User: What is the target?

Model: A diguanylate cyclase from Copranaerobaculum intestinale, possibly just one domain of it.

User: Here are the sequences.

Target: MFLMLDIDYFKQYNDLYGHVQGDVCIQKIANLIQKISHEENAISIRYGGEEFLVVKFSKHPFSAEAFAKKLLEAIKKEHIERSDTEQGCVSISAGLWYQKLHSIHHIEQGIKYADEALYEAKNAGRDQIVRSSCFDEMKDMSS

Starting nanobody, numbered sequentially: DVQLVESGGGLVQPGGSLRLSCAASESIVAFYIMAWYRQGPGEQRELVAVIFTNGRTVYADSVKGRFTISRDNAKNMVYLLMSNLRPEDTAVYYCNRLLHGPWGQGTQVTVSS

Predicted starting complex, target first:
């Protein structure tokens, strides 16, 4: 499982509250993602400025969507206030890729597909999870 | 930005061993997925080995069992121990954070009899 996360409207948050408060916000979110990921035997990584990557390897089925939903709800429950959104609090969007890994090449592809799904989640209105269907429809990705 | 300096390459006979080192200019090794890539003559850069923040490793099939990626978080270093080297392992080797740029200069490994 690869889960790419991004803080919704974070540039606007920085524009409103300043970069020092923005850094505090990122740190709070990073700590919460790390805590929940650790509880679920997943690895959390800060992938970019306001982007995070969560990785889980499992031989057994698990609900990747339920895990991602837990993260999004936990961020909202932290209730980091902001006055420029309808919810009044900071939220995150997520892109999810959950397929069998067959080679090292699939690690880079899986992260790329999760990032593309994250882009779709943002375009669909943010504060949501989009799951990539790549490899389900592209198991013969090129011949 | 982050600078990466690869070292430890050289000329080695088939069956030989080398240990590559990667020094990062900032404290990043503990917090990112680190990787070794290689690029042979006229070839595209390919992913060789990955190490995750929890120490889990993944290898390309062509090097599995012969190469070992490791890290030292305190020194901000990544290593690639290469054993039982083959002529097809001849390449410039690069380290980086997975899917990040820019690239360092790399270190040349040449395996010839």
């Amino acid at each position: 499982m690869f889960l790419m996360l991004d803080i919704d409207y974070f540039k606007q948050y920085n524009d409103l509250y300043g970069h020092v408060q923005g850094d505090v916000c990122i740190q709070k979110i990073a700590n919460l993602i790390q805590k929940i990921s650790h509880e679920e035997n997943a690895i959390s990584i800060r992938y970019g400025g306001e982007e995070f990557l969560v990785v889980k390897f499992s031989k057994h089925p698990f609900s990747a969507e339920a895990f991602a939903k837990k993260l999004l709800e936990a961020i909202k429950k932290e209730h980091i206030e902001r006055s420029d959104t309808e919810q009044g609090c900071v939220s995150i969007s997520a892109g999810l890729w959950y397929q069998k890994l067959h080679s090292i090449h699939h690690i880079e592809q899986g992260i790329k597909y999760a990032d593309e799904a994250l882009y779709e989640a943002k375009n669909a209105g943010r504060d949501q999870i989009v799951r990539s269907s790549c490899f389900d429809e592209m198991k013969d990705m090129s011949s | 930005d982050v600078q990466l300096v690869e070292s430890g390459g050289g000329l080695v006979q088939p069956g030989g061993s080398l240990r590559l080192s990667c020094a990062a200019s900032e404290s990043i090794v503990a917090f990112y997925i680190m990787a070794w890539y290689r690029q042979g003559p006229g070839e595209q850069r390919e992913l060789v080995a990955v190490i995750f923040t929890n120490g889990r490793t993944v290898y390309a099939d062509s090097v599995k069992g012969r190469f070992t990626i490791s890290r030292d978080n305190a020194k901000n270093m990544v290593y690639l121990l290469m054993s039982n080297l083959r002529p097809e392992d001849t390449a410039v080797y690069y380290c980086n954070r997975l899917l990040h740029g820019p690239w360092g200069q790399g270190t040349q490994v040449t395996v010839s009899s």

Where is the site?

Model: It spans the target's strand residues Ile43 to Arg46 and Val55, loop residues Tyr47, Gly48 and Phe57, and helical Ile104, Ile107, Glu108, Ile111 and Lys112. All structures and outcomes here are computed, with no lab measurement behind them.

User: Take the binder substitutions Tyr59 to Ile and Leu99 to His. Tyr59 in CDR2 grazes target Ile104, and Leu99 in CDR3 contacts target Glu108 and Ile111. Is predicted binding tighter or looser?

Model: Looser, so the starting design stays. Ile59 still grazes Ile104, while His99 trades Glu108 for target Tyr47. Polar histidine may suit this helix less than leucine.

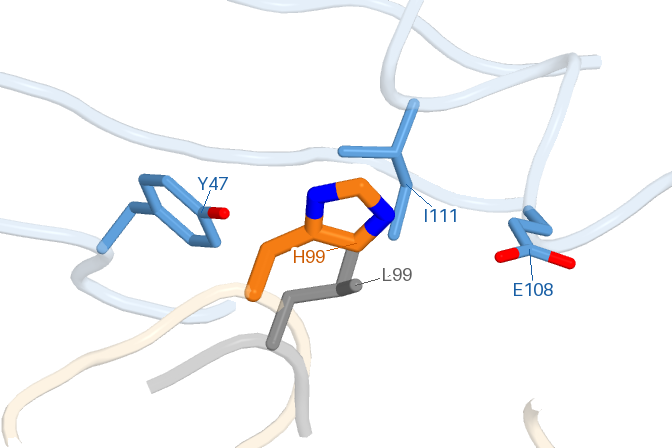
Leu99 to His near target Tyr47, Glu108 and Ile111, with old side chains gray, new orange and the target blue. Only one of the repeated predictions is pictured each time, with dashes for its possible hydrogen bonds; the text follows the consensus of the predictions, so the two can differ.

User: Would Ile33 to Val in CDR1 with Asn54 to Val in CDR2 be a gain or a loss? They touch target Ile45 and Ile43, respectively.

Model: A large predicted loss. The mutant has no reliable placement, so contacts cannot explain it.

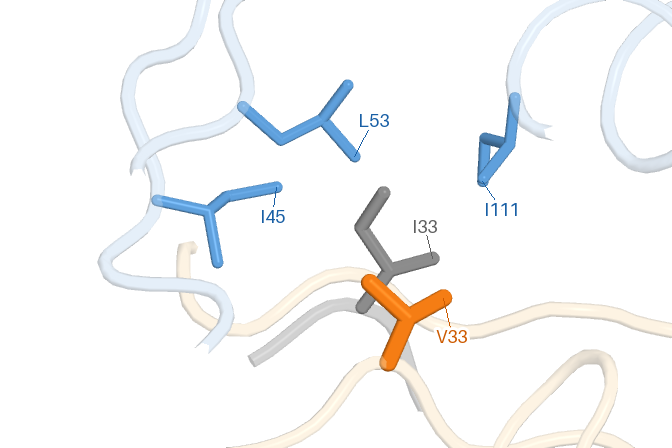
Ile33 to Val near target Ile45, Leu53 and Ile111.

User: What is expected from Val58 to Glu with Leu98 to Pro? Val58 meets target Ile104 and Ile107; Leu98 meets Glu108 and Ile111.

Model: Enhanced predicted binding, making this the best design so far. Glu58 keeps Ile107, and Pro98 only brushes Tyr47, Glu108 and Ile111. Binder Val50 gains target Ile107 and Leu99 gains Lys112, so the benefit may come from slight resettling.

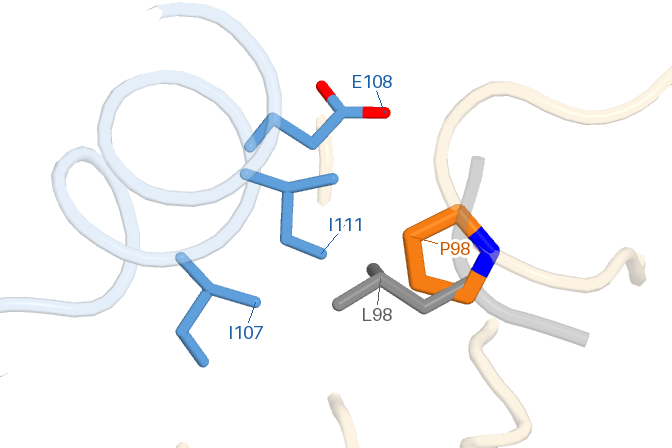
Leu98 to Pro near target Ile107, Glu108 and Ile111.

User: Building on that, where does Phe52 to Pro with Glu58 to Asp stand? Both touch target Ile107, and Phe52 in CDR2 also reaches Ile43, Val55 and Phe57.

Model: Far behind in the prediction, with no dependable pose. Losing a ring that spans this hydrophobic patch is a plausible cause.

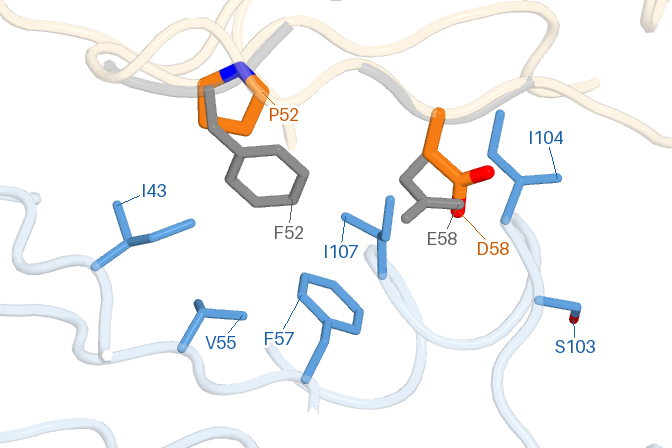
Phe52 to Pro and Glu58 to Asp, overlaid on the earlier pose, near target Ile43, Val55, Phe57 and Ile107.

User: Is Ile33 to Trp with Asn54 to Met positive, negative or null? The originals rest against target Ile45 and Ile43.

Model: Strongly negative for predicted affinity, and the placement is uncertain. Tryptophan may be too bulky, though methionine could also be responsible.

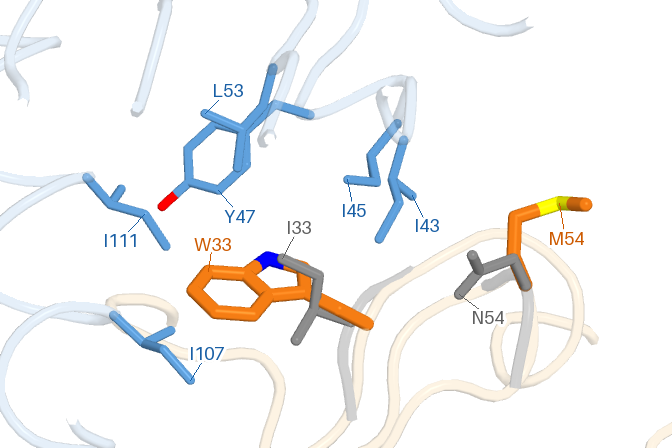
Ile33 to Trp and Asn54 to Met, overlaid on the earlier pose, near target Ile43 and Ile45.

User: Sort Phe52 to Val with Arg56 to Met: stronger, weaker or unchanged? Phe52 covers the hydrophobic patch, and Arg56 lies against target Phe57.

Model: A weaker predicted binder. Met56 keeps Phe57, but Val52 reaches only Ile43, probably being too short to span the patch.

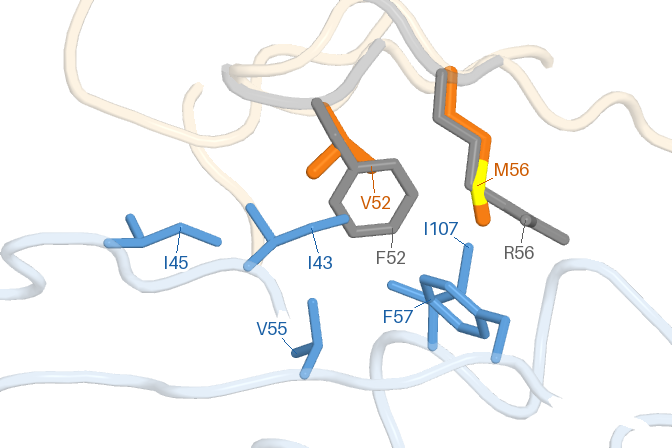
Phe52 to Val and Arg56 to Met near target Ile43, Val55, Phe57 and Ile107.

User: Does Arg56 to Gln with Tyr59 to Trp bind more tightly or loosely? Arg56 touches target Phe57, and Tyr59 skims Ile104.

Model: More loosely, as modelled. Gln56 moves to Ile43, and Trp59 remains peripheral. Binder Phe52 trades Val55 for Ile45, and framework Leu47 loses target Glu108. Arginine's flat end may suit Phe57's ring better.

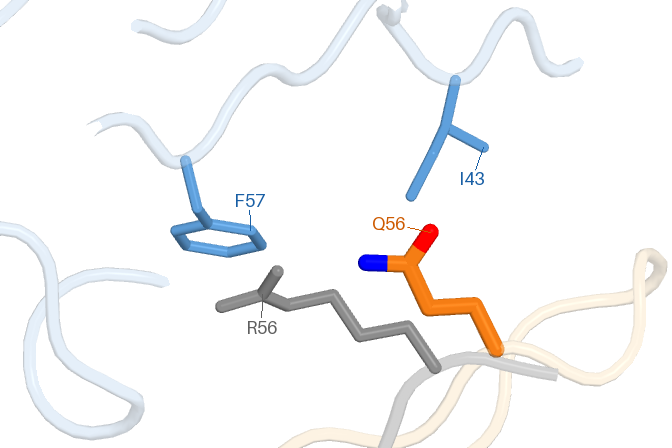
Arg56 to Gln near target Ile43 and Phe57.

User: Gain or loss for Ala30 to Arg with His100 to Arg? Ala30 has no lasting target contact, while His100 in CDR3 leans on target Tyr47.

Model: Neither, by prediction, so neither is kept. Arg30 stays unengaged. Arg100 keeps Tyr47 and hydrogen-bonds to its backbone, apparently without net benefit.

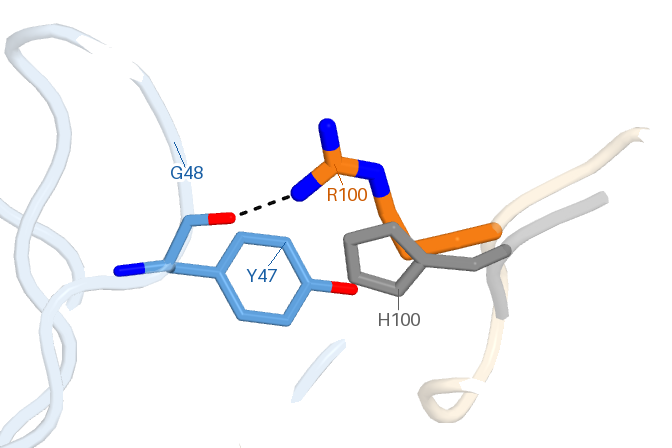
His100 to Arg near target Tyr47 and Gly48.

User: What is expected from Asn54 to Arg with Glu58 to Gln? They currently contact target Ile43 and Ile107.

Model: Greatly diminished predicted binding. Arg54 only grazes target Gln34 and Ile43, and Gln58 shifts to Ile104. Both make the binder more positive, which may matter, but the contacts leave the size of the drop unexplained.

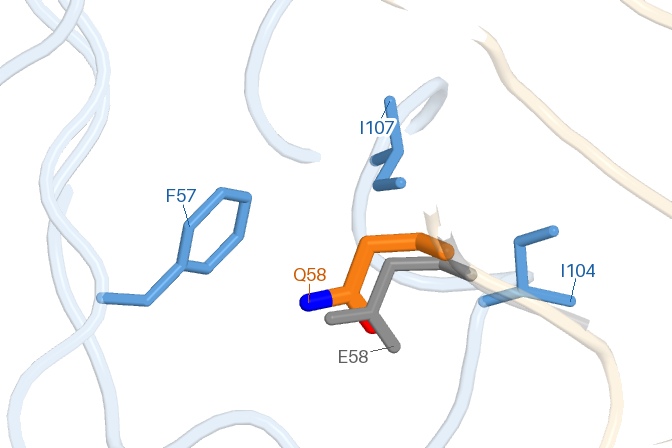
Glu58 to Gln near target Phe57, Ile104 and Ile107.

User: Where does Asn54 to Ser with Glu58 to Leu stand, starting from those same contacts?

Model: Predicted to fall behind the best design so far. Ser54 keeps Ile43 and Leu58 adds Phe57, but binder Val50 loses Ile107. Extra hydrophobic contact at 58 seems insufficient.

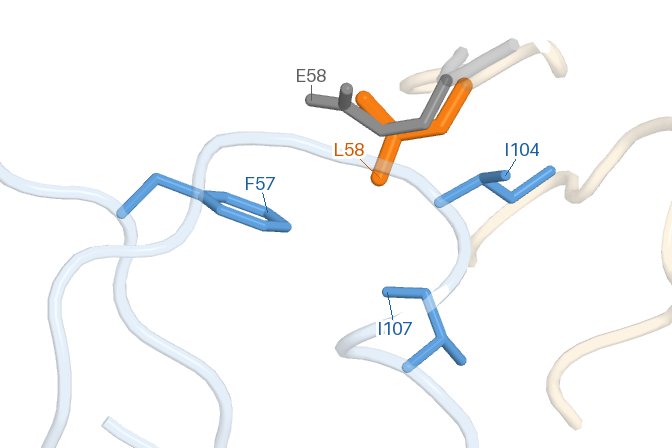
Glu58 to Leu near target Phe57, Ile104 and Ile107.

User: Positive, negative or null for Phe31 to Asp with His100 to Gly? Phe31 in CDR1 brushes target Ile45 and Arg46, and His100 touches Tyr47.

Model: Roughly null in the prediction, so they are not kept. Asp31 brushes the same residues and Gly100 lets go of Tyr47, suggesting that neither original side chain contributes much.

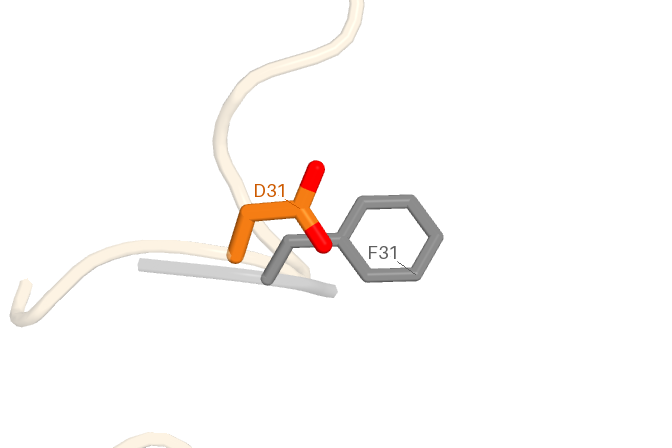
Phe31 to Asp, with no target residue close enough to draw.

User: How would you sort Phe31 to Leu with Leu99 to Tyr? Phe31 skims target Ile45 and Arg46; Leu99 contacts Glu108, Ile111 and Lys112.

Model: A weaker predicted binder. Leu31 remains marginal. Tyr99 meets Ile111, Lys112 and Asp115, with a backbone hydrogen bond to Glu108. However, binder Leu47 loses Glu108 and Phe52 loses Val55, so the ring may nudge the binder out of place.

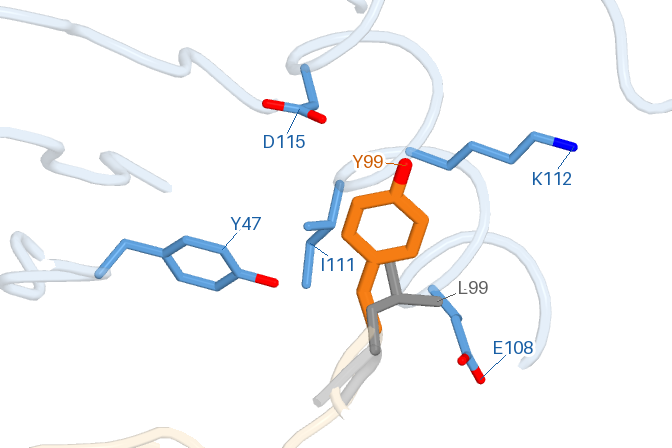
Leu99 to Tyr near target Glu108, Ile111, Lys112 and Asp115.

User: Tighter or looser with Ile33 to Val and Leu99 to Phe? Ile33 touches target Ile45, and Leu99 sits on the helix.

Model: Looser, the prediction says. Both keep their partners, while binder Phe52 gains Ile45 and Val50 loses Ile107. The contacts explain little, though every mutant with a ring at 99 has fared worse.

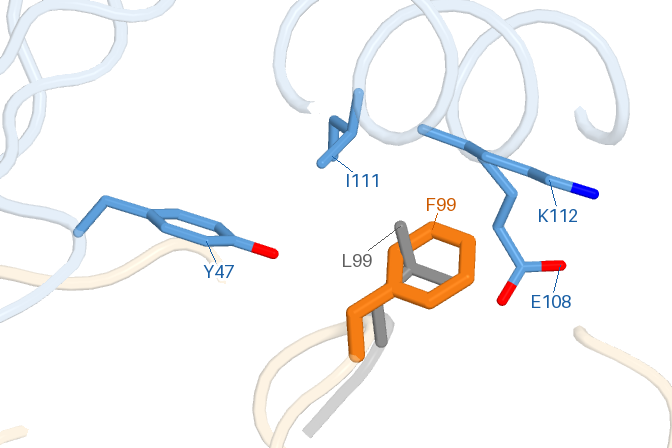
Leu99 to Phe near target Glu108, Ile111 and Lys112.

User: Is Phe52 to Val with Arg56 to Leu a gain or a loss? Both touch target Phe57, with Phe52 covering the wider patch.

Model: A large predicted loss. Val52 again holds only Ile43, and Leu56 keeps Phe57. The drop exceeds that with Met56, perhaps because branched leucine adapts less readily.

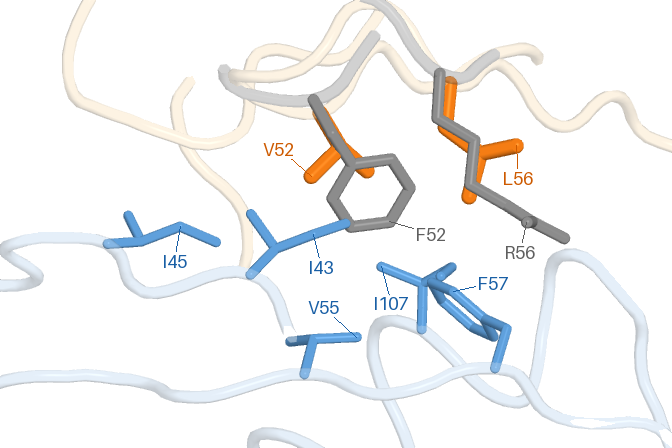
Phe52 to Val and Arg56 to Leu near target Ile43, Val55, Phe57 and Ile107.

User: What is expected from Glu58 to Tyr with His100 to Met? They contact target Ile107 and Tyr47.

Model: Diminished predicted binding, although Tyr58 adds Phe57 and Ile104, and Met100 keeps Tyr47. Since position 100 tolerates other changes, replacing glutamate is the likelier cause.

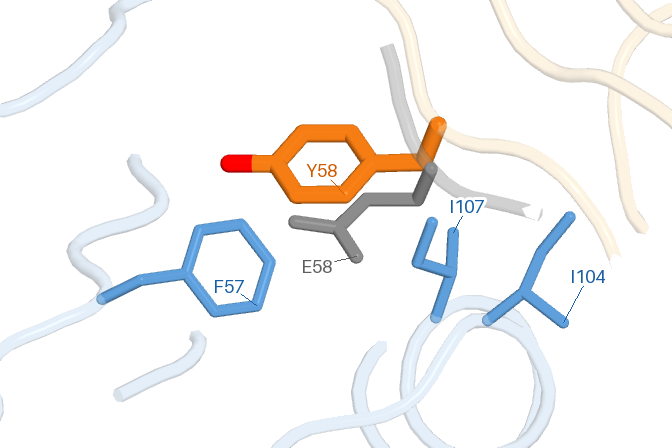
Glu58 to Tyr near target Phe57, Ile104 and Ile107.

User: Where does Val50 to Ile with Phe52 to Asn stand? Val50 in CDR2 meets target Ile104 and Ile107, next to Phe52's patch.

Model: Far behind as predicted, with no trustworthy placement. Small, polar asparagine probably suits the patch poorly, and Ile50's share is unknown.

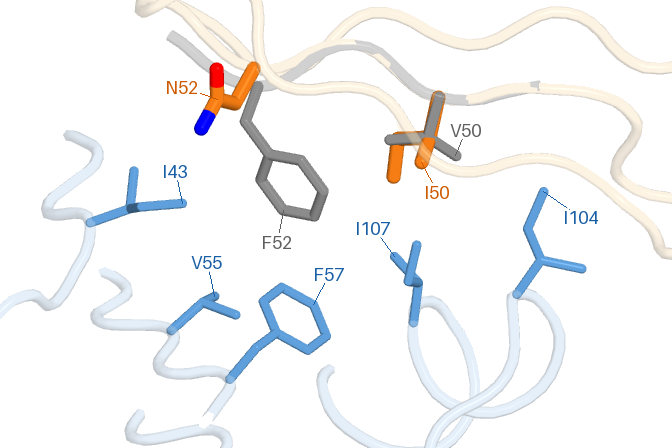
Phe52 to Asn and Val50 to Ile, overlaid on the earlier pose, near target Val55, Phe57, Ile104 and Ile107.

User: Is Ile33 to Leu with Pro98 to Ile positive, negative or null? Ile33 contacts target Ile45, while Pro98 skims Tyr47, Glu108 and Ile111.

Model: Positive for predicted affinity, and both are kept. Leu33 holds Ile45, and Ile98 settles against Glu108 and Ile111. Binder Phe52 gains Ile45 as Val50 loses Ile107. Closer hydrophobic fit may explain it, though neither substitution is isolated.

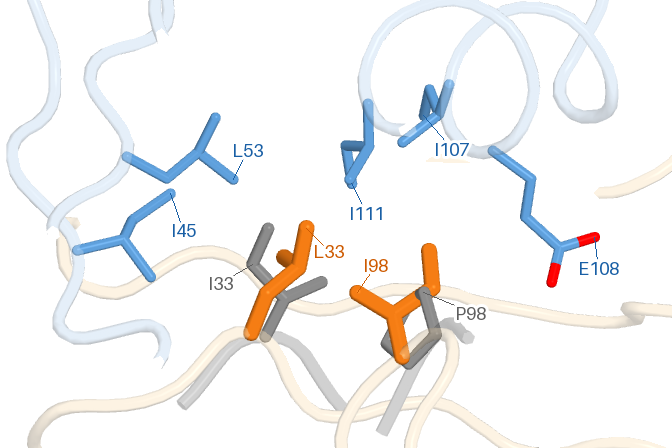
Pro98 to Ile and Ile33 to Leu near target Ile45, Glu108 and Ile111.

User: Which design is best overall?

Model: That mutant, which differs from the start by Ile33 to Leu, Val58 to Glu and Leu98 to Ile. It is predicted to bind far better, with a confidently modelled interface.

Final sequence: DVQLVESGGGLVQPGGSLRLSCAASESIVAFYLMAWYRQGPGEQRELVAVIFTNGRTEYADSVKGRFTISRDNAKNMVYLLMSNLRPEDTAVYYCNRILHGPWGQGTQVTVSS

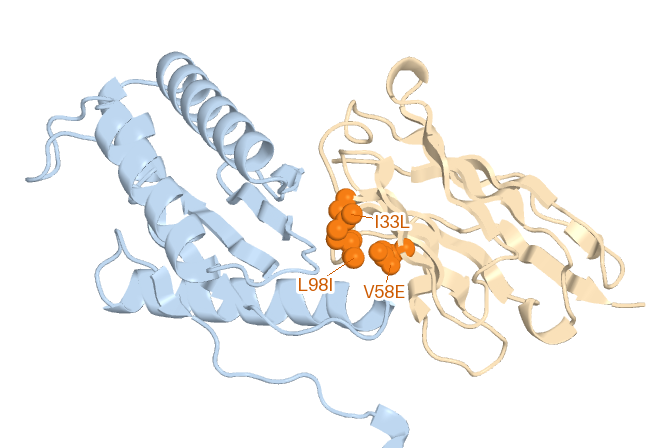
The final complex, target pale blue and binder pale orange, with changed side chains as orange spheres.

User: What does this target want from a binder?

Model: The predictions favor phenylalanine at binder position 52, spanning target Ile43, Ile45, Val55, Phe57 and Ile107. They also favor medium-sized aliphatic side chains: Leu33 on target Ile45, and Ile98 and Leu99 along the helix at Glu108 and Ile111.

Around that core, they support Asn54 beside target Ile43, Arg56 on Phe57 and Glu58 by Ile104 and Ile107. Hydrogen bonds run from binder Tyr37 to target Glu108, and from binder Thr53, His100 and Phe31's backbone to the target's backbone. Side chains at 30, 31 and 100 appear flexible in identity.

The predictions argue against small residues at 52, rings at 99, tryptophan at 33, and replacing Asn54, Arg56 or Glu58. Because the substitutions come in pairs, each of these preferences is an inference.